Client: My target is a FeoA-like domain protein from Chloroflexota, and my binder is an antibody Fv. How does it sit?

Target: MVLIDAECGQSVRIISYTGGHGVISKLRQLSLMPGDSVQIVKKAPLRGPVLIESQGRSVALGRGIAARVQVEVI

Starting design: VH: QVQLVQSGAEVKKPGASVKVSCKASGYTYEYLIMHWVRQAPGQGLEWMGEIDLDDDDTNYNEKFNTRVTMTRDTSTSTVYMELSSLRSEDTAVYYCVLYILGTKKPVPRYWGQGTTVTVSS VL: DIQLTQSPSFLSASVGDRVTITCSASTSLFNLEWYQQKPGKAPKLLIYTVKNLQSGVPSRFSGSGSGTEFTLTISSLQPEDFATYYCHQRYGGTYTFGQGTKLEIK

Predicted complex (target, then binder):
């Protein structure tokens, strides 16, 4: 499944991501790598960002980026 | 229902360029990524790069980064892969592979029929 | 740059045999796939995310492994299973295939 489709409150592991260099660079800048566990905190209304928690920090991802991150439920 | 139709076989001389097309049809819009994979005769599969069909941004295999260009024509739903400065070792079958990102497990992927490119003097 | 090394590169086996193919990665992987390819055709996905069968793939195929070591097993080889098999990884922004394992009929 992709990160954008995970449910609020789920914990997921990033297994891969794909896209252009901009998506890949953004995810690396945010220190989101395959193997990392994240929790879905909130999905903003009107197709707003997905709020996740990773390693004690909050990260907001645009839904376009979140659609390119493949995950599995833990 | 999803179909990828690639352009026909090509014969090129060393130093030339080749531009392979891949026309995609039969999908409902989602987030789309097109990959290109090649296979030399009797050899394994080699990933060349990807193009994001939402914003045309690309990510190339470092091996091809100076020689490959991937582009898209939205009006014809056609993706192009151009490989320049051809060498004999670029002789291969070139595949386009469409990934449709969404809820399905696994992420759906569809392969084109392949395009044979022969580089010979 | 992530390298996948398959073992063996070539395997001769009989119908009914159990076959195991291994894939070693240069780093820990979380999205390891297995493809089957027959001559003149595009590769076909067999196993996704290490162990899950793609729809329509017979249950004699199985995948296992974790970290850097992964296996594809065919429990009872059938005539249609003679093909080349590739492991494939999709680590964030890099994508590689193993060199392939050609499985031939004895």
């Amino acid at each position: 499944m992709v990160l954008i489709d995970a449910e609020c409150g789920q914990s997921v592991r990033i297994i891969s991501y794909t896209g252009g260099h901009g998506v890949i660079s953004k995810l690396r800048q945010l220190s989101l790598m395959p193997g990392d566990s994240v929790q879905i905190v909130k999905k903003a209304p009107l197709r707003g960002p997905v709020l996740i928690e990773s390693q004690g920090r909050s990260v907001a991802l645009g839904r376009g980026i979140a659609a390119r991150v493949q995950v599995e439920v833990i | 229902q999803v179909q990828l139709v690639q352009s026909g076989a090509e014969v090129k001389k060393p130093g030339a360029s080749v531009k392979v097309s891949c026309k995609a049809s039969g999908y409902t819009y989602e987030y789309l990524i097109m990959h290109w994979v090649r296979q030399a005769p009797g050899q394994g599969l080699e990933w060349m790069g990807e193009i994001d069909l939402d914003d045309d941004d690309t990510n190339y295999n470092e091996k091809f980064n100076t020689r490959v260009t991937m582009t898209r024509d939205t009006s014809t739903s056609t993706v192009y892969m151009e490989l320049s400065s051809l060498r004999s070792e670029d002789t291969a079958v070139y595949y386009c592979v469409l990934y449709i990102l969404g809820t399905k497990k696994p992420v759906p992927r569809y392969w084109g029929q392949g395009t044979t490119v022969t580089v010979s003097s | 740059d992530i390298q996948l090394t398959q073992s063996p590169s070539f395997l001769s086996a009989s119908v009914g045999d159990r076959v195991t193919i291994t894939c070693s990665a240069s780093t820990s992987l979380f999205n390891l796939e297995w493809y089957q390819q027959k001559p003149g055709k595009a590769p076909k996905l067999l196993i996704y995310t290490v162990k899950n069968l793609q729809s329509g793939v017979p249950s004699r195929f199985s995948g296992s492994g974790s970290g850097t070591e992964f296996t594809l097993t065919i429990s009872s080889l059938q005539p249609e299973d003679f093909a080349t098999y590739y492991c494939h990884q999709r680590y964030g922004g890099t994508y590689t295939f193993g060199q392939g394992t050609k499985l031939e009929i004895k």

Consultant: Every structure and binding change here is a computed prediction, not an observation. Numbering runs sequentially along each chain, and residues without VH or VL are the target's. VH CDR-H2 lies along Gly19 to Gly22, with VH Asp52 and Asp54 forming salt bridges to Arg68. VL covers Ile15 to Tyr17 and Pro34, and both chains meet at Thr18.

Client: What does VH T103S with VL G93S do to binding?

Consultant: It weakens predicted binding. In the starting design, VH Thr103 rests against Asp5, and VL Gly93 hydrogen-bonds to Tyr17, backbone to backbone. A side chain might crowd that close approach, but the variant cannot be placed reliably.

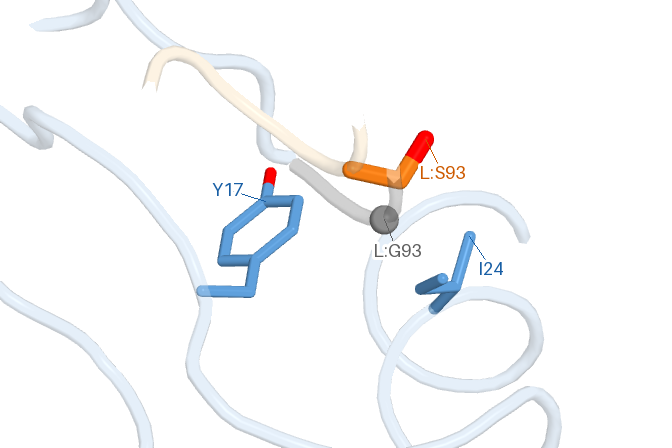
VL G93S near Tyr17 and Ile24, with old side chains gray, new ones orange and target residues blue. Throughout, dashed lines are the polar contacts of just the one model drawn; the text follows the consensus of the predictions, so the two can differ.

Client: True or false: with VH I100V and VL F30Y, the binder no longer binds as well as the starting design.

Consultant: False; it is predicted to bind better and becomes the current lead. VL Tyr30 covers Arg13, Ile15, Pro34 and Gly35, as phenylalanine did, while neither residue at VH 100 steadily touches the target. The contacts don't explain the gain.

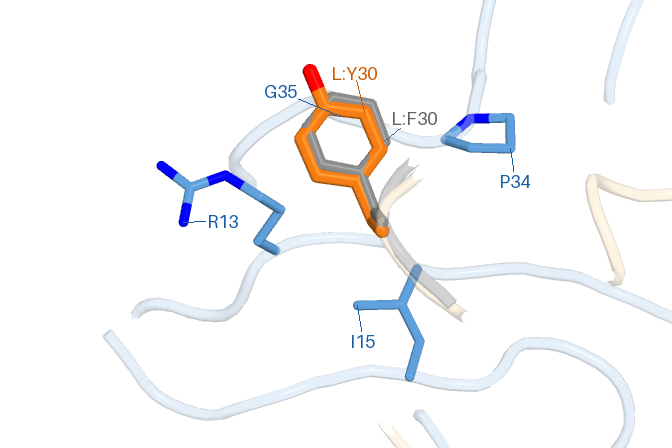
VL F30Y beside Arg13, Ile15, Pro34 and Gly35.

Client: If we make VH Y31E/T58L/L101F, do we lose affinity?

Consultant: Yes, predicted affinity falls sharply, and no dependable pose emerges. In the current lead, VH Tyr31 hydrogen-bonds to Arg47 and lies against Gly64 and Ala67, VH Thr58 pairs backbones with His21, and VH Leu101 meets Thr18 and Arg68. Losing one ring and adding another may spoil the fit.

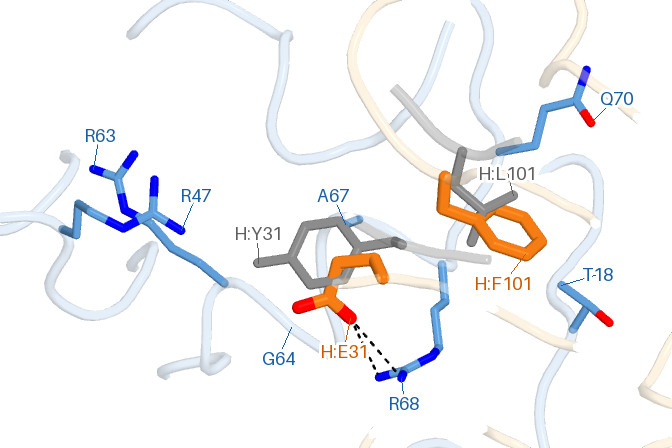
VH Y31E/L101F near Thr18, Arg47, Ala67 and Arg68.

Client: Would VH D52E/T103I with VL Y91I impair recognition?

Consultant: Yes, severely, by prediction, with the pose unresolved. Glutamate keeps the charge VH Asp52 offers Arg68, but may be too long. The VL Tyr91 ring against Pro34 also goes, as does VH Thr103, which only grazes Asp5, so the cause is uncertain.

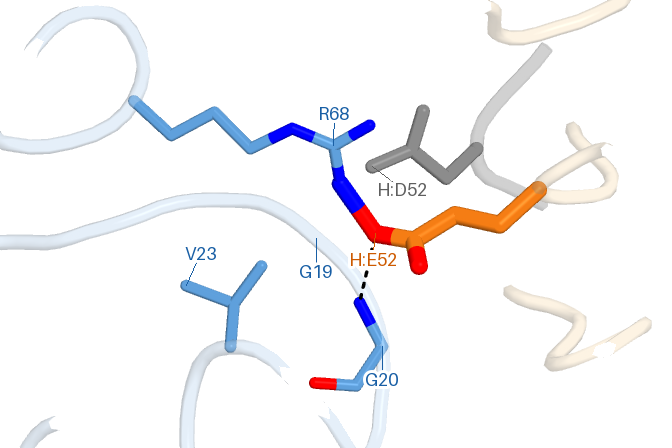
VH D52E near Gly19, Gly20 and Arg68.

Client: Which way does binding move with VH E30P/D52M and VL Y30S?

Consultant: Steeply downward in the model, which finds no convincing placement. The acids that pair VH 30 with Arg47 and VH 52 with Arg68 are gone, and serine is probably too small to cover Ile15 and Pro34.

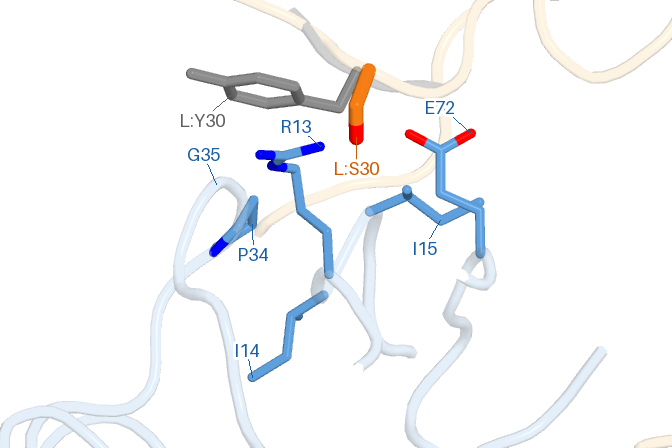
VL Y30S laid onto the earlier design's pose, near Arg13, Ile15 and Pro34.

Client: What does VH Y31L with VL Y91R/Y95R do?

Consultant: It greatly weakens predicted binding, leaving the pose uncertain. Leucine cannot reproduce VH Tyr31's hydrogen bond to Arg47. In CDR-L3, positive charges replace VL Tyr91, against Pro34, and VL Tyr95, bonded to Tyr17 and Thr18. They may suit this uncharged patch poorly.

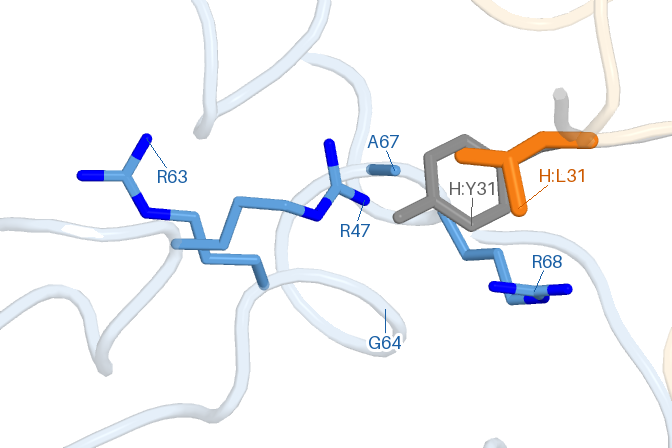
VH Y31L laid onto the earlier design's pose, near Arg47, Gly64 and Ala67.

Client: True or false: VH G102S with VL T49S/R90I binds less well than the current lead.

Consultant: False; it is predicted to bind far better and takes over as the current lead. VL 90 trades a hydrogen bond to Gln70 for packing against Ser16, and VL Tyr91 gains a backbone bond to Tyr17. Thr18 loses hydrogen bonds from VH His35 and Glu50 but now nestles against VH Ile33 and VL Tyr95. VH Ser102 makes no stable contact, and VL Ser49 just brushes Ile15. Closer packing along the strand may help, though no mutation is isolated.

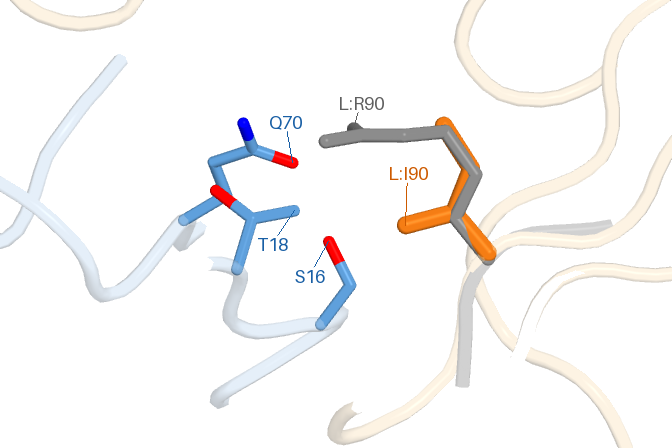
VL R90I near Ser16, Thr18 and Gln70.

Client: Does VL N31D/Y91L/Y95R cost us affinity?

Consultant: Yes, predicted affinity drops heavily, with no trustworthy pose. A charge replaces the VL Asn31 amide that hydrogen-bonds to Ser16, and the rings against Met33, Pro34 and Thr18 disappear. Any of these could matter.

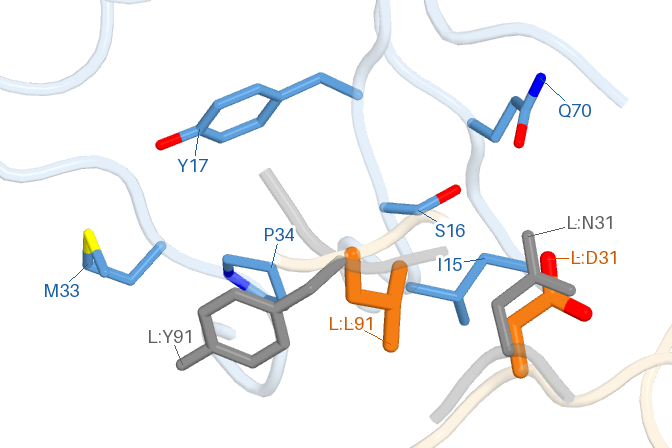
VL N31D/Y91L laid onto the earlier design's pose, near Ile15, Ser16, Met33 and Pro34.

Client: VH T103H with VL S49T/G92S would impair recognition. True?

Consultant: Not true; predicted recognition improves, making this the current lead. VL Ser92 keeps glycine's backbone bond to Arg28 and adds packing against Tyr17 and Pro34, plausibly filling a small gap. VH His103 only skims Asp5, and the restored VL Thr49 skims Ile15 and Glu72. The credit cannot be divided.

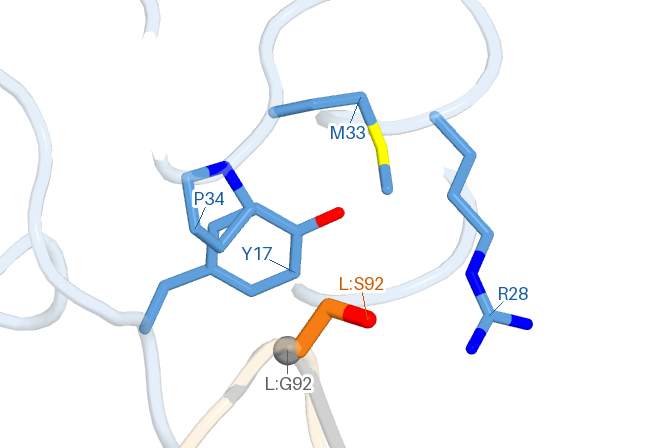
VL G92S among Tyr17, Arg28, Met33 and Pro34.

Client: Which direction does VH I33N/L101D with VL Y95N take binding?

Consultant: Downward, by prediction. VH Asn33 hydrogen-bonds to Thr18 instead of packing against it, VL Asn95 loses hold of Thr18, and VH Asp101 gives up leucine's contact with Arg68. VH Tyr31 and Leu32 now reach Arg68, but apparently cannot offset the lost nonpolar contact.

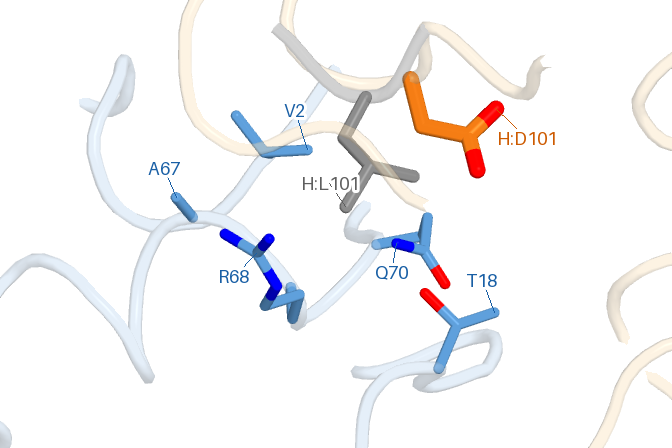
VH L101D near Val2, Thr18, Arg68 and Gln70.

Client: What does VH E50P/K104G with VL Y91G do?

Consultant: Nothing notable; predicted binding holds steady, and the current lead stays. VH Pro50 loses glutamate's hydrogen bond to Gly19, while VH Gly104 brushes Met1 and Asp5. VL Gly91 leaves Pro34 but keeps the backbone bond to Tyr17, so the ring seems dispensable here. A new bond from VH His103 to Asp5 may compensate.

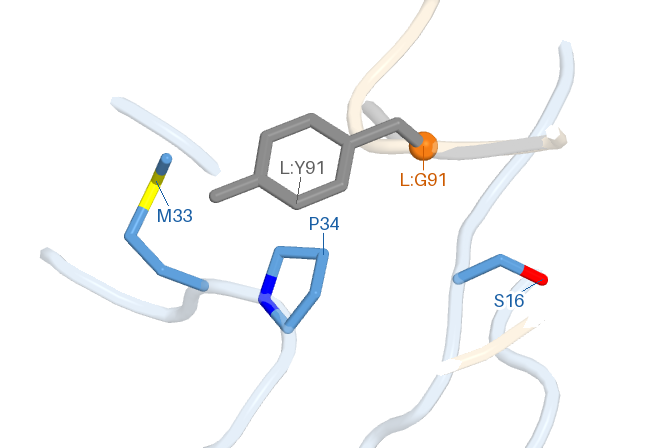
VL Y91G near Ser16, Met33 and Pro34.

Client: True or false: VH D57A/T58S with VL N31Q binds less well.

Consultant: True, far less well in the model, and its position is unsettled. Alanine lacks the carboxylate with which VH Asp57 can grip the His21 and Gly22 backbone. VH Thr58, paired with His21, changes too, and glutamine at VL 31 may overreach Ser16.

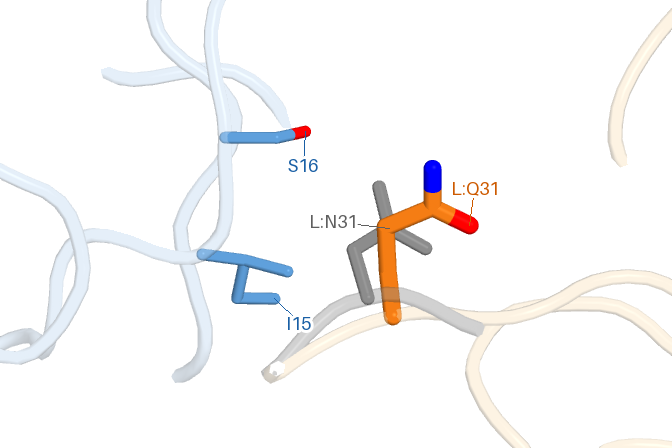
VL N31Q beside Ile15 and Ser16.

Client: If we make VH D52Y and VL G93V, do we lose affinity?

Consultant: Yes, the predicted loss is large, with no reliable pose. Tyrosine cannot form the salt bridge to Arg68, and branched valine may obstruct the backbone approach to Tyr17.

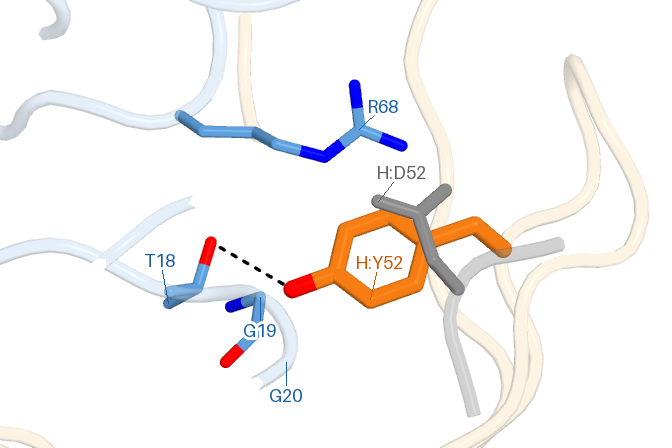
VH D52Y near Thr18, Gly19, Gly20 and Arg68.

Client: Would VH E50H/D57Q with VL N31E impair recognition?

Consultant: Yes, greatly, the model says. VH His50 preserves the Gly19 contacts, but VH Gln57 bonds to Gly22 without His21, and VL Glu31 loses the hydrogen bond to Ser16. VH Asn59 leaves Gly20 and Ile24, and VL Tyr91 loses its Tyr17 bond. The longer side chains may disturb a close fit.

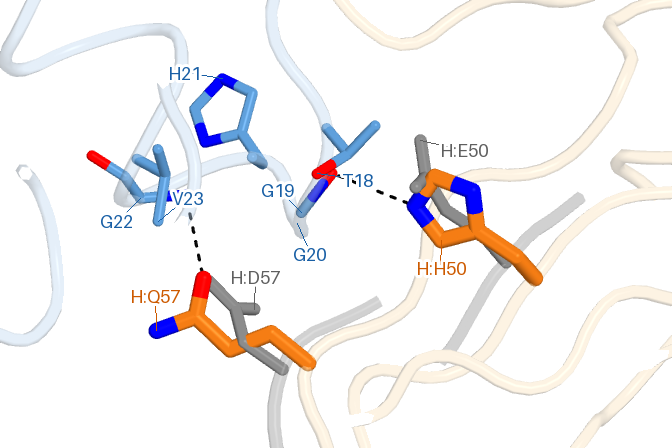
VH E50H/D57Q along Thr18 to Val23.

Client: Which way does binding go with VH S102H and VL G93N?

Consultant: Far downward, as computed. VH His102 keeps the hydrogen bond that serine makes to Asp5 in the current lead and adds Val2 and Ile4. VL Asn93 keeps Tyr17 and reaches Ile24. However, VH Thr58 and Asn59 lose their hold on Gly20, His21 and Ile24, suggesting that the added bulk displaces CDR-H2.

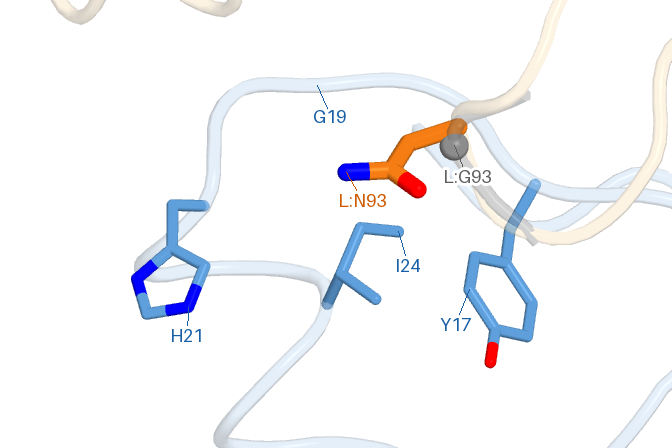
VL G93N near Tyr17, His21 and Ile24.

Client: What does VH S102G with VL I90L do?

Consultant: It weakens predicted binding. VH Gly102 loses the Asp5 bond, and VL Leu90 only grazes Ile15 and Ser16. VL Tyr91 and Gly93 both lose their backbone bonds to Tyr17, which seems to outweigh new Thr18 contacts from VH Glu50 and Leu101.

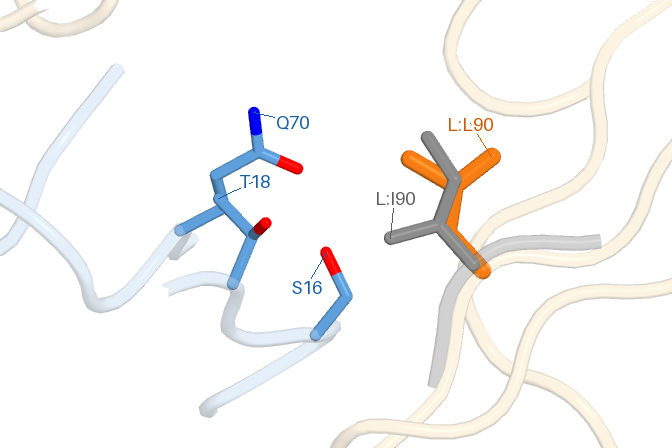
VL I90L near Ser16, Thr18 and Gln70.

Client: Which design is best overall?

Consultant: The one carrying VH I100V/G102S/T103H and VL F30Y/R90I/G92S. It is predicted to bind far better than the start, with a confidently modelled interface.

Final design: VH: QVQLVQSGAEVKKPGASVKVSCKASGYTYEYLIMHWVRQAPGQGLEWMGEIDLDDDDTNYNEKFNTRVTMTRDTSTSTVYMELSSLRSEDTAVYYCVLYVLSHKKPVPRYWGQGTTVTVSS VL: DIQLTQSPSFLSASVGDRVTITCSASTSLYNLEWYQQKPGKAPKLLIYTVKNLQSGVPSRFSGSGSGTEFTLTISSLQPEDFATYYCHQIYSGTYTFGQGTKLEIK

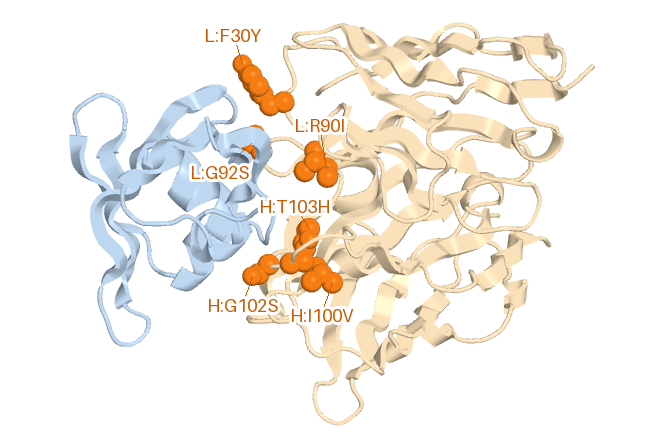
The final complex, target pale blue and binder pale orange, with side chains that differ from the start as orange spheres.

Client: So what does this target want from a binder?

Consultant: Mutations always came in groups, so each preference is an inference. The predictions favor acids facing the arginines: VH Asp52 and Asp54 at Arg68, and VH Glu30 at Arg47. They favor short polar side chains at VH Asp57 for the His21 and Gly22 backbone, VL Asn31 for Ser16, and VH Ser102 for Asp5.

Packing comes from VL Tyr30 over Ile15 and Pro34, VL Ile90 on Ser16, VH Ile33 and VL Tyr95 around Thr18, VH Tyr31 on Ala67, and VH Leu101 on Arg68. Near Tyr17, they favor a small serine at VL 92, glycine at VL 93, and intact backbone bonds from VL 91 and 93. Avoid lengthening the short polar contacts, putting arginine in CDR-L3, making the Thr18 packing residues small and polar, or adding bulk that could unseat CDR-H2.